Interviewer: The site centres on a methionine projecting from a helix of the target, an actinomycete DUF7793 domain-containing protein. The binder is a nanobody, numbered sequentially rather than by an antibody scheme.

Target: MATADKGYRVSWDERAGVARTDWQPGAHCDLALAKAIDEEIHALGRGRVLSLVDLRDGVQIDRDAREYFIDQNPHYRAVALVADNAPARMLANFFLGLKRGENPVRMFGSEADAIAWLQAQP

Starting nanobody: QVQLVESGGGLVQAGGSLRLSCVVSGSTPDLVMVGWYRQAPGKQRELVAAIATVGNTEYVDSVKGRFTISKDNAKKTVYLQMNSLKPEDTADYFCNLIDLLNPKHQVWGQGTQVTVSS

The predicted pose of the binder on its target:
């Protein structure tokens, strides 16, 4: 599925075995974009995925997009949030405080640590 | 529409204390980070302490145990309590507000000078 209105990229990292969501600096995520990201994740054809979400460059997230993502977290095997600066960490903590379900979600200061943790999940 | 006004800086002896205030006016976003940054002459501005809407805080290692960031939502004010001050804490201190869901929008205050004498 092509990404039509950009500021993000969903991809499969074959070497790491994880789905990646990366943002362009200044990206704006409205509800339509949140749904498109979800659809791109499912289109990878890998079932419930280990997911790496990069928050380091910041992203504008509308309220309804935020609520949509909260509802989606239980559908992943595990989610790692990468945040290496104070705003990114505080955004990640906000999402961690809202998560639902029993799938593991955890914040990391580096991509390498996030991938290692994801690869260790059942 | 958001404005930040800092106060509380001044001259203090090493080992002393100061309390900085950052009054936030205007319409604030639902989820923000308010941070205290400092800039010494010839150096880059650095984050000292930050507090989010939900109350979680962060500190640079050099101030842990000495500085405390807090907020009073009724007064729309963020405080930085600075204890056990050292000459290396001398800097201009700036309040910053960032919308965590729209982080390209940041607001800075005018700054307040803190001078710690030996």
């Amino acid at each position: 599925m092509a990404t039509a209105d950009k500021g993000y990229r969903v991809s499969w990292d074959e070497r790491a075995g994880v789905a990646r969501t990366d943002w362009q600096p200044g990206a704006h995520c409205d509800l339509a974009l949140a749904k498109a990201i979800d659809e791109e994740i499912h289109a990878l054809g890998r079932g419930r995925v280990l997911s790496l979400v990069d928050l380091r460059d910041g992203v504008q997230i509308d309220r309804d997009a935020r609520e949509y993502f909260i509802d989606q977290n239980p559908h992943y095997r595990a989610v790692a949030l990468v945040a290496d600066n104070a705003p990114a960490r505080m955004l990640a903590n906000f999402f961690l405080g809202l998560k639902r379900g029993e799938n593991p979600v955890r914040m990391f200061g580096s991509e390498a640590d996030a991938i290692a943790w994801l690869q260790a999940q059942p | 529409q958001v404005q930040l006004v800092e106060s509380g800086g001044g001259l203090v002896q090493a080992g002393g204390s100061l309390r900085l205030s950052c009054v936030v006016s205007g319409s604030t976003p639902d989820l923000v980070m308010v941070g205290w940054y400092r800039q010494a002459p010839g150096k880059q501005r650095e984050l000292v302490a930050a507090i989010a809407t939900v109350g979680n805080t962060e500190y640079v290692d050099s101030v842990k145990g000495r500085f405390t960031i807090s907020k009073d939502n009724a007064k729309k004010t963020v405080y930085l309590q600075m204890n056990s001050l050292k000459p290396e804490d001398t800097a201009d201190y700036f309040c910053n507000l960032i919308d965590l869901l729209n982080p390209k929008h940041q607001v800075w205050g005018q700054g307040t000078q803190v001078t710690v004498s030996s």

How do they meet?

Designer: The structures are models, and every effect on binding is predicted from them, not measured. That methionine, target Met90, is surrounded by binder Met33, Ala52, Glu58 and Leu100. Binder Asp30 and Glu58 form salt bridges with target Arg63 and Arg89 respectively, and binder Leu31 rests on target Phe94. In CDR3, Leu101 makes a backbone hydrogen bond with target Ile61.

Interviewer: Does L100F make this binder stickier to the target?

Designer: No, it is predicted to be less sticky. Binder Leu100 fits against target Pro87 and Met90, while the variant has no reliable binding mode. A rigid ring may be too bulky there. The starting design remains the parent sequence, the best so far, on which each variant is built.

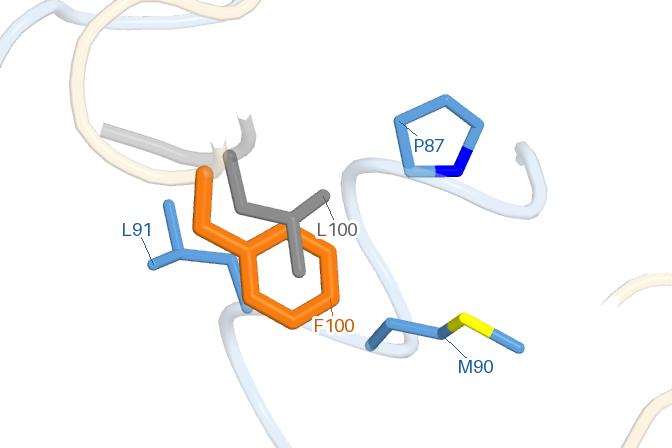
L100F on the earlier pose, with the old side chain gray, the new one orange, and target Pro87, Met90 and Leu91 blue. These views use one predicted model apiece and draw its polar contacts as dashes; only those that persist from model to model count as bonds in the text.

Interviewer: Categorise A50M, I51Q, A52G and N56V together: affinity-enhancing, affinity-reducing or affinity-neutral.

Designer: Affinity-reducing, by prediction. In CDR2, Ala52 sits against target Met90, and the other three only graze it. Glycine removes Ala52's methyl group, but with four replacements and no dependable pose, the cause is unclear.

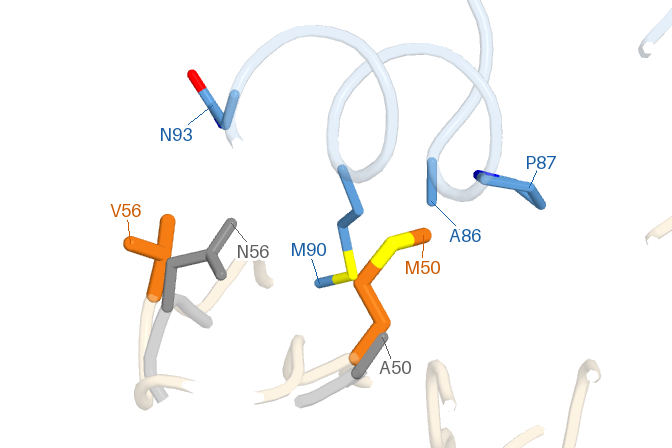
N56V and A50M on the earlier pose, near target Pro87, Met90 and Asn93.

Interviewer: Do L31Y, M33F, L101Y and N102L weaken the interaction?

Designer: Yes, the modelled interaction weakens. These positions cover target Phe94, Met90, Ile61 and Gln60 respectively. The variant finds no convincing placement, perhaps because three new rings crowd existing contacts.

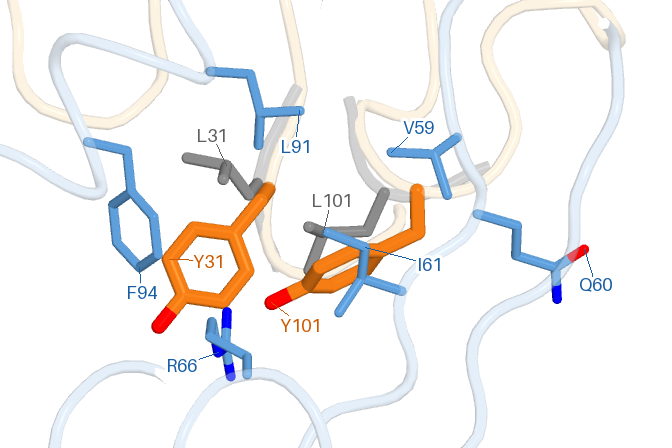
L101Y and L31Y on the earlier pose, near target Ile61, Arg66 and Phe94.

Interviewer: Is the binder stickier with K104N?

Designer: No, less sticky in the prediction. Lys104, in CDR3, has no persistent target contact, yet removing its charge and length leaves the pose uncertain. The contacts don't explain this.

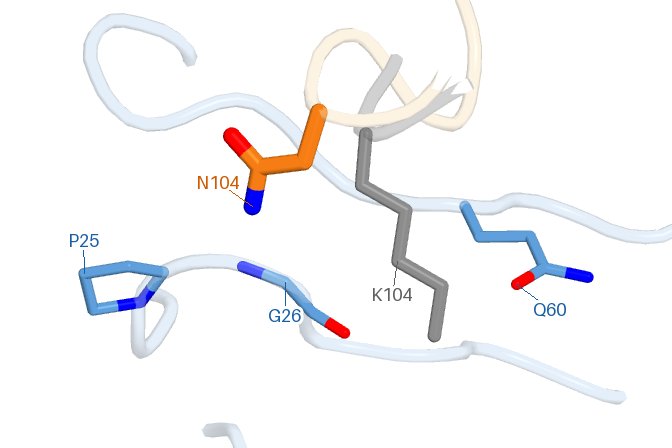
K104N on the earlier pose, near target Pro25, Gly26 and Gln60.

Interviewer: How would you categorise N102L?

Designer: As affinity-reducing in the model. Binder Asn102 lies against target Gln60, and with leucine no clear pose emerges. That polar neighbour may suit an amide better than a hydrocarbon of similar size.

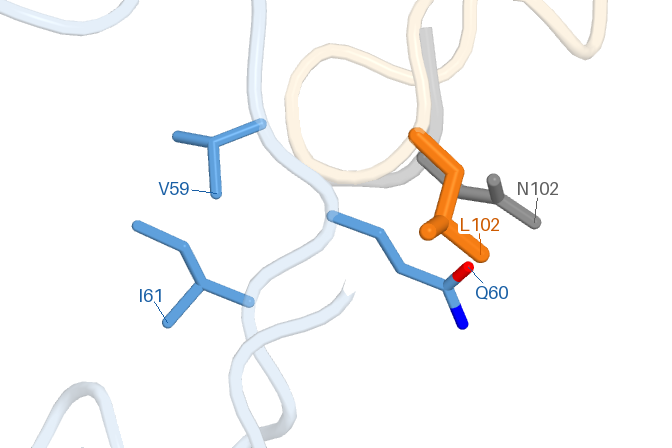
N102L on the earlier pose, beside target Val59, Gln60 and Ile61.

Interviewer: Does E58L weaken the interaction?

Designer: Yes, it is expected to. Binder Glu58 runs along target Ala86 and Met90 and pairs with Arg89. Leucine cannot form that salt bridge, which plausibly explains why the variant has no settled position.

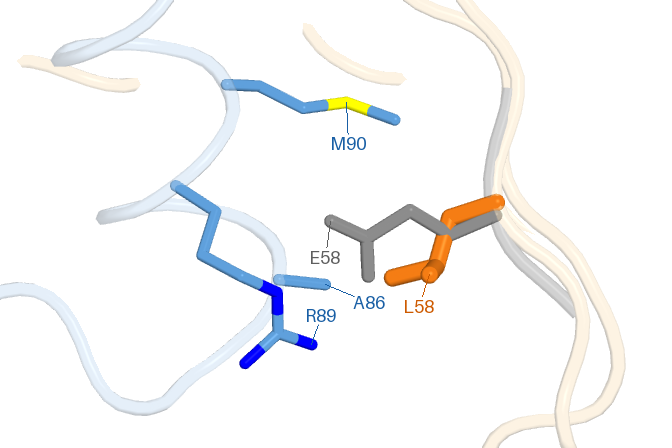
E58L on the earlier pose, beside target Ala86, Arg89 and Met90.

Interviewer: Do P29F, V54T, E58D and P103I make it stickier?

Designer: No, the prediction is less sticky, without a trustworthy pose. Aspartate keeps the charge at binder position 58 but may fall short of target Arg89. Two loop-stiffening prolines also go, including Pro103 against target Gly58, so the blame cannot be assigned.

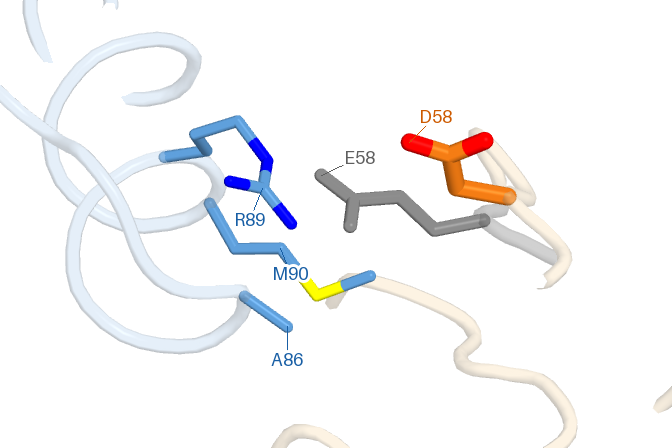
E58D on the earlier pose, beside target Ala86, Arg89 and Met90.

Interviewer: Categorise D30E, V54T, P103Y and H105N.

Designer: Predicted affinity-enhancing. The longer binder Glu30 reaches target Arg66 as well as Arg63. Binder Thr54 rests on target Phe94, which valine only brushed. Binder Tyr103 keeps proline's contact with target Gly58, adds Asp57 and Pro87, and hydrogen-bonds to the backbone at Leu55, Pro87 and Ala88. Binder position 105 has no steady contact either way. No replacement can claim the gain alone, and all four enter the parent sequence.

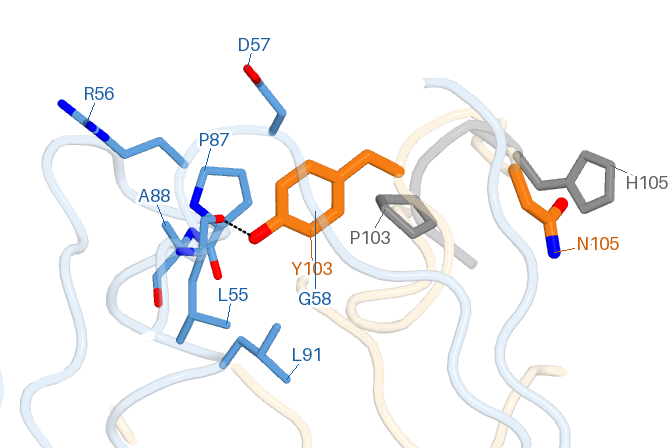
P103Y and H105N, with target Leu55, Asp57, Gly58, Pro87 and Ala88.

Interviewer: Does N56S weaken the interaction?

Designer: No, the computed interaction tightens. Binder Asn56 leans on target Asn93 in the parent sequence, whereas serine only skims Asn93 and Met90. Elsewhere, binder Lys104 gains contact with target Gln60. A smaller side chain may let the nanobody settle better, though the contacts give no clear reason. Ser56 is carried forward.

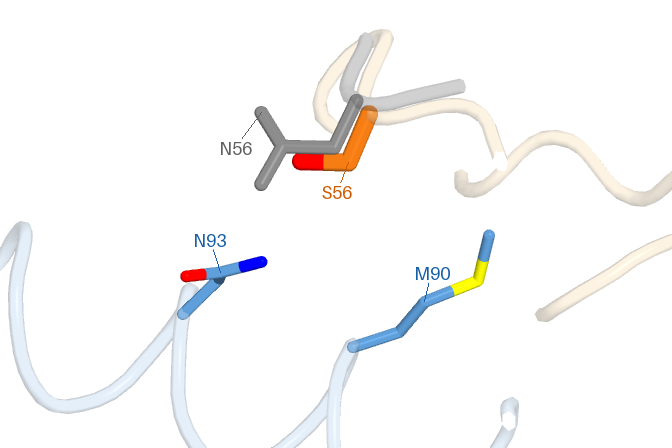
N56S beside target Met90 and Asn93.

Interviewer: Does A50I make it stickier?

Designer: No, it is predicted to be much less sticky. Binder Ala50 lies just at the edge of target Met90, and isoleucine leaves no credible pose. A light contact evidently need not mean spare room.

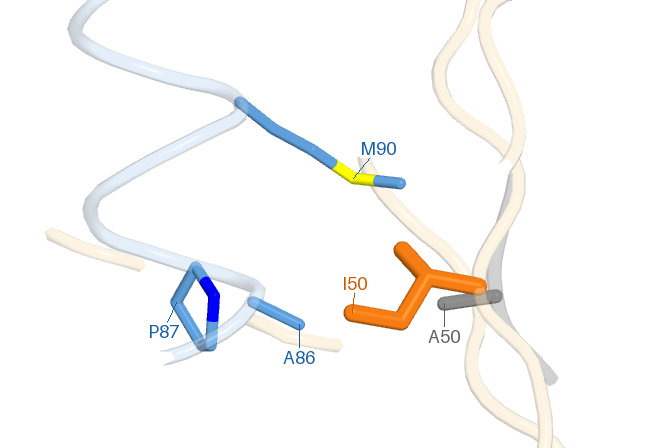
A50I on the earlier pose, near target Ala86, Pro87 and Met90.

Interviewer: Where do E30Q, E58Y, I98W and L101F fall?

Designer: They are affinity-reducing in the model, and the nanobody binds in a different pose. Neutralising binder positions 30 and 58 removes the salt bridges to target Arg63 and Arg89. Binder Tyr58 moves onto target Met90, Leu91 and Phe94, and binder Trp98 onto Pro87 and Ala88. Binder Phe101 meets target Arg66, Ile70 and Leu81, without the backbone bond to Ile61. The new packing apparently cannot repay the lost polar anchors.

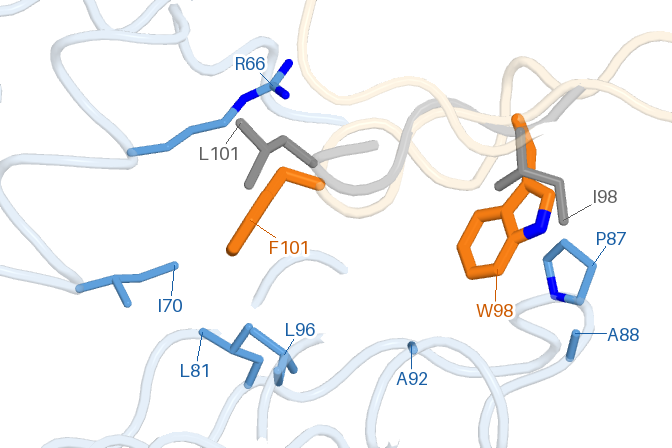
L101F and I98W, with the old binder laid onto the new pose, near target Arg66, Ile70, Leu81, Pro87 and Ala88.

Interviewer: Do E30D, L101F, Y103P and N105H weaken the interaction?

Designer: No, it is predicted to tighten. Three of these restore starting residues. Binder Asp30 still pairs with target Arg63, Pro103 gives up tyrosine's hydrogen bonds, and His105 has no steady contact. Binder Lys104 also leaves target Gln60. Binder Phe101 keeps the backbone bond to target Ile61 and the contact with Arg66, while reaching Leu91 and Phe94. Filling that hydrophobic patch is a likely benefit, although this variant doesn't isolate it. This becomes the parent sequence.

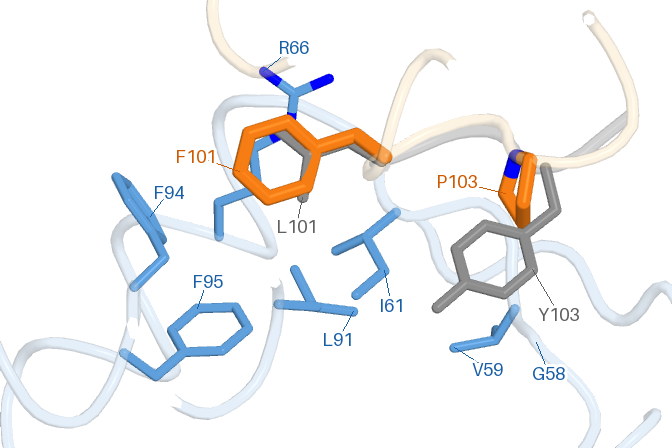
L101F and Y103P, with target Gly58, Ile61, Arg66, Leu91 and Phe94.

Interviewer: Is it stickier with D30N, L31F, I51W and F101N?

Designer: No, far less sticky by prediction, with no reliable pose. The binder loses its charge facing target Arg63 and its ring against Leu91 and Phe94, while gaining bulk near Phe94 and Met90. Any of these could contribute.

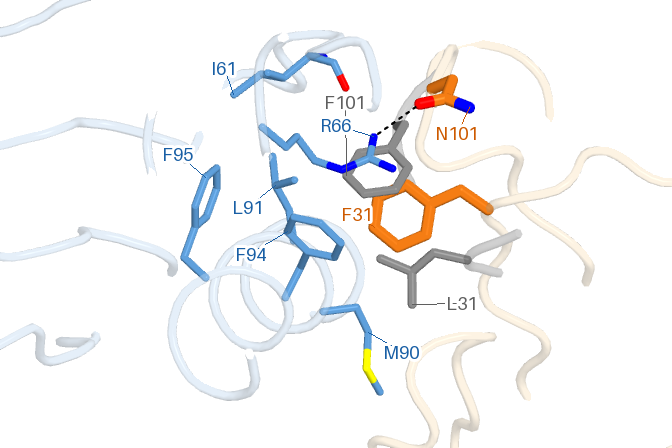
F101N and L31F, with target Ile61, Arg66, Leu91 and Phe94.

Interviewer: Categorise L31Y, A52V, L100R and F101L.

Designer: Strongly affinity-reducing, as modelled. Binder Arg100 brings a charge to the position facing nonpolar target Pro87 and Met90. Binder positions 31 and 52 grow against target Phe94 and Met90, and 101 loses its ring. Without a dependable pose, these effects are inseparable.

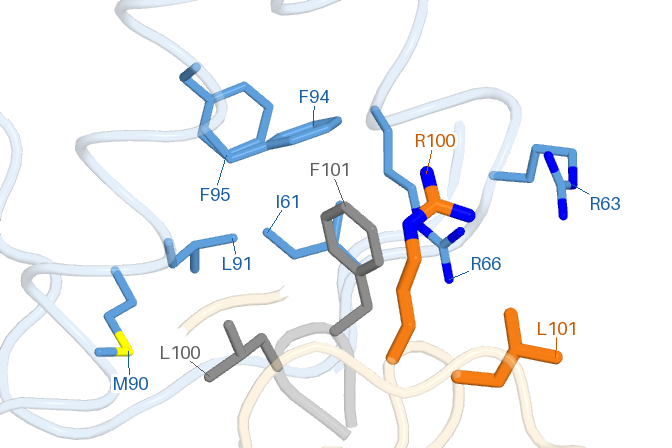
F101L and L100R on the earlier pose, near target Arg66, Met90, Leu91 and Phe94.

Interviewer: Do S56F, E58D, F101Y and P103S weaken the interaction?

Designer: Yes, the predicted weakening is large, and the placement is uncertain. The binder gains bulk near target Met90 and Asn93, shortens its acid facing Arg89, adds a hydroxyl near Leu91 and Phe94, and loses a CDR3 proline. Each is a possible cost.

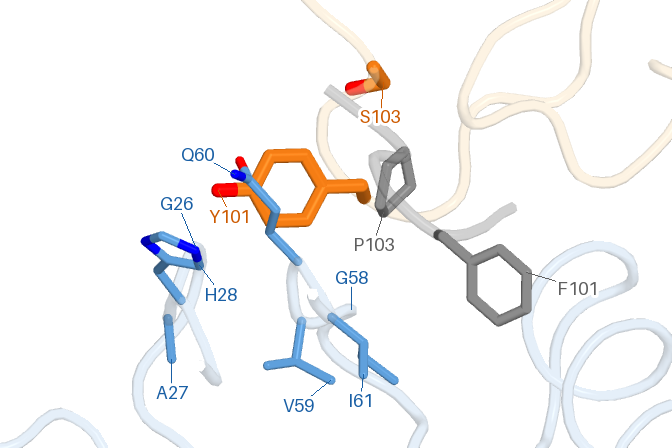
F101Y and P103S on the earlier pose, near target Gly58, Val59, Gln60 and Ile61.

Interviewer: Does L31Q make it stickier?

Designer: No, it is expected to be much less sticky. Leu31, in CDR1, lies on target Phe94, whereas glutamine touches target Leu98 in a different pose. A polar amide is probably a poor partner for that ring, suggesting leucine helps hold the nanobody's orientation.

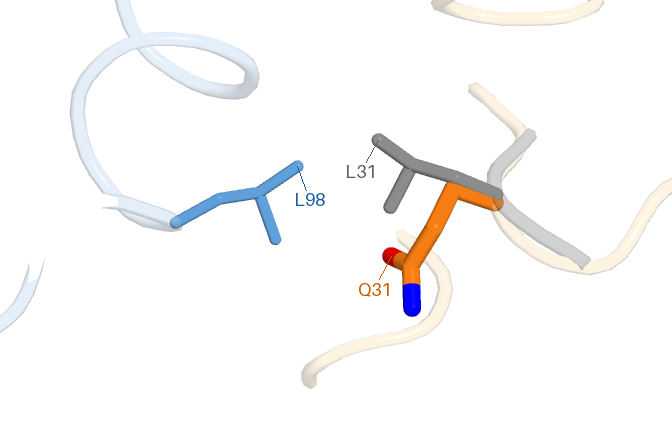
L31Q, with the old binder laid onto the new pose, beside target Leu98.

Interviewer: What category fits I51M, A52L, F101E and N102L?

Designer: Sharply affinity-reducing, according to the model, with no clear pose. Binder Leu52 may crowd target Met90, and binder Glu101 brings a charge toward target Leu91 and Phe94. N102L was already unfavourable alone in an earlier parent sequence.

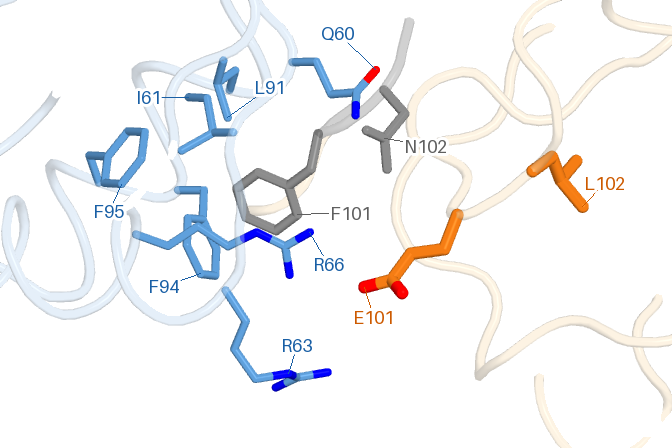
F101E and N102L on the earlier pose, near target Gln60, Arg66, Leu91 and Phe94.

Interviewer: Do D30N, E58L, F101M and N102T weaken the interaction?

Designer: Yes, greatly, in the prediction. The acids that pair with target Arg63 and Arg89 both disappear, and the side chains facing target Phe94 and Gln60 change too. No convincing pose remains, which fits a need for those salt bridges without proving it.

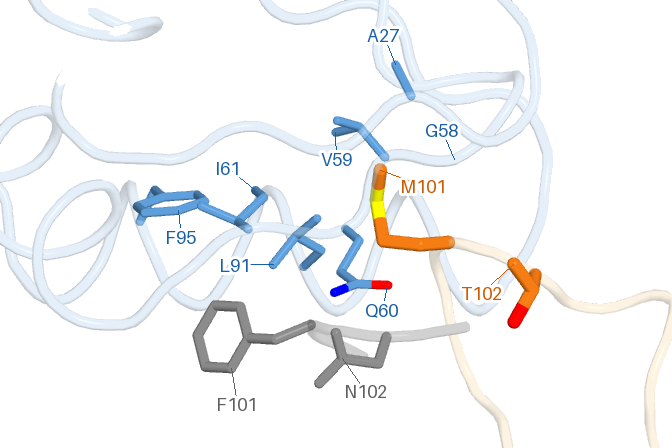
F101M and N102T on the earlier pose, near target Gln60, Ile61, Leu91 and Phe95.

Interviewer: Does F101L by itself make it stickier?

Designer: No, the model makes it far less sticky. Binder Leu101 retains only target Leu91, losing Arg66, Phe94 and the backbone bond to Ile61. Binder Asp30 loses its salt bridge and Leu100 leaves target Met90, although binder Thr54 and Ile98 gain target Phe94 and Pro87 respectively. Leucine held that backbone bond in earlier designs, so the ring's value may depend on its surroundings, but here it is isolated.

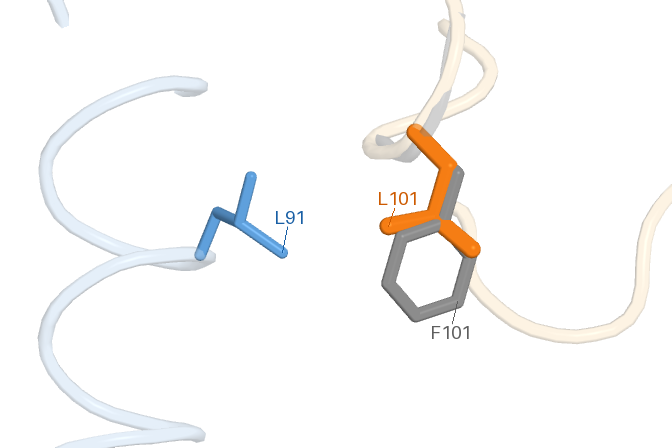
F101L, with the old binder laid onto the new pose, beside target Leu91.

Interviewer: Which design comes out best overall?

Designer: The one carrying V54T, N56S and L101F relative to the start. Its predicted binding is far better, with moderate confidence in the interface.

Final nanobody: QVQLVESGGGLVQAGGSLRLSCVVSGSTPDLVMVGWYRQAPGKQRELVAAIATTGSTEYVDSVKGRFTISKDNAKKTVYLQMNSLKPEDTADYFCNLIDLFNPKHQVWGQGTQVTVSS

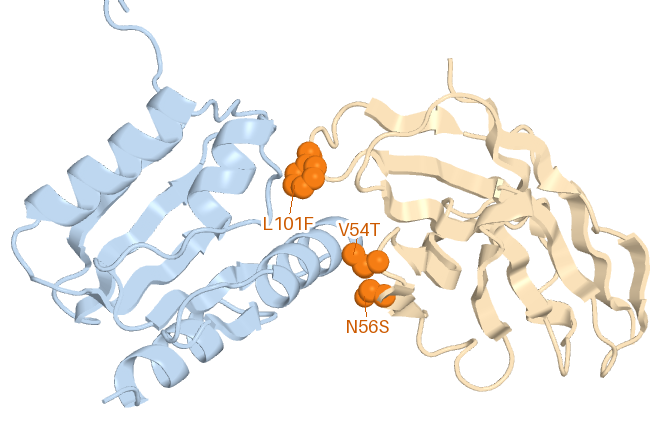
The final complex, with the target pale blue, the binder pale orange, and side chains differing from the start as orange spheres.

Interviewer: What does this target want from a binder?

Designer: The predictions favor a hydrophobic centre flanked by two salt bridges. Binder Met33, Ala52 and Leu100 enclose target Met90, while binder Leu31 and Phe101 cover target Phe94. Phe101 also reaches target Leu91 and Arg66, and its backbone bonds to Ile61.

At the edges, they favor an acid at binder position 30 for target Arg63, glutamate at 58 for target Arg89, asparagine at 102 beside target Gln60, and a small serine at 56. Binder Lys104, which touches target Gly26 in the final model, is worth keeping. Thr54 is present but never tested alone.

They argue against extra bulk at binder positions 50 and 100, a polar side chain at 31, giving up the ring at 101, and trading the acids for more hydrophobic packing.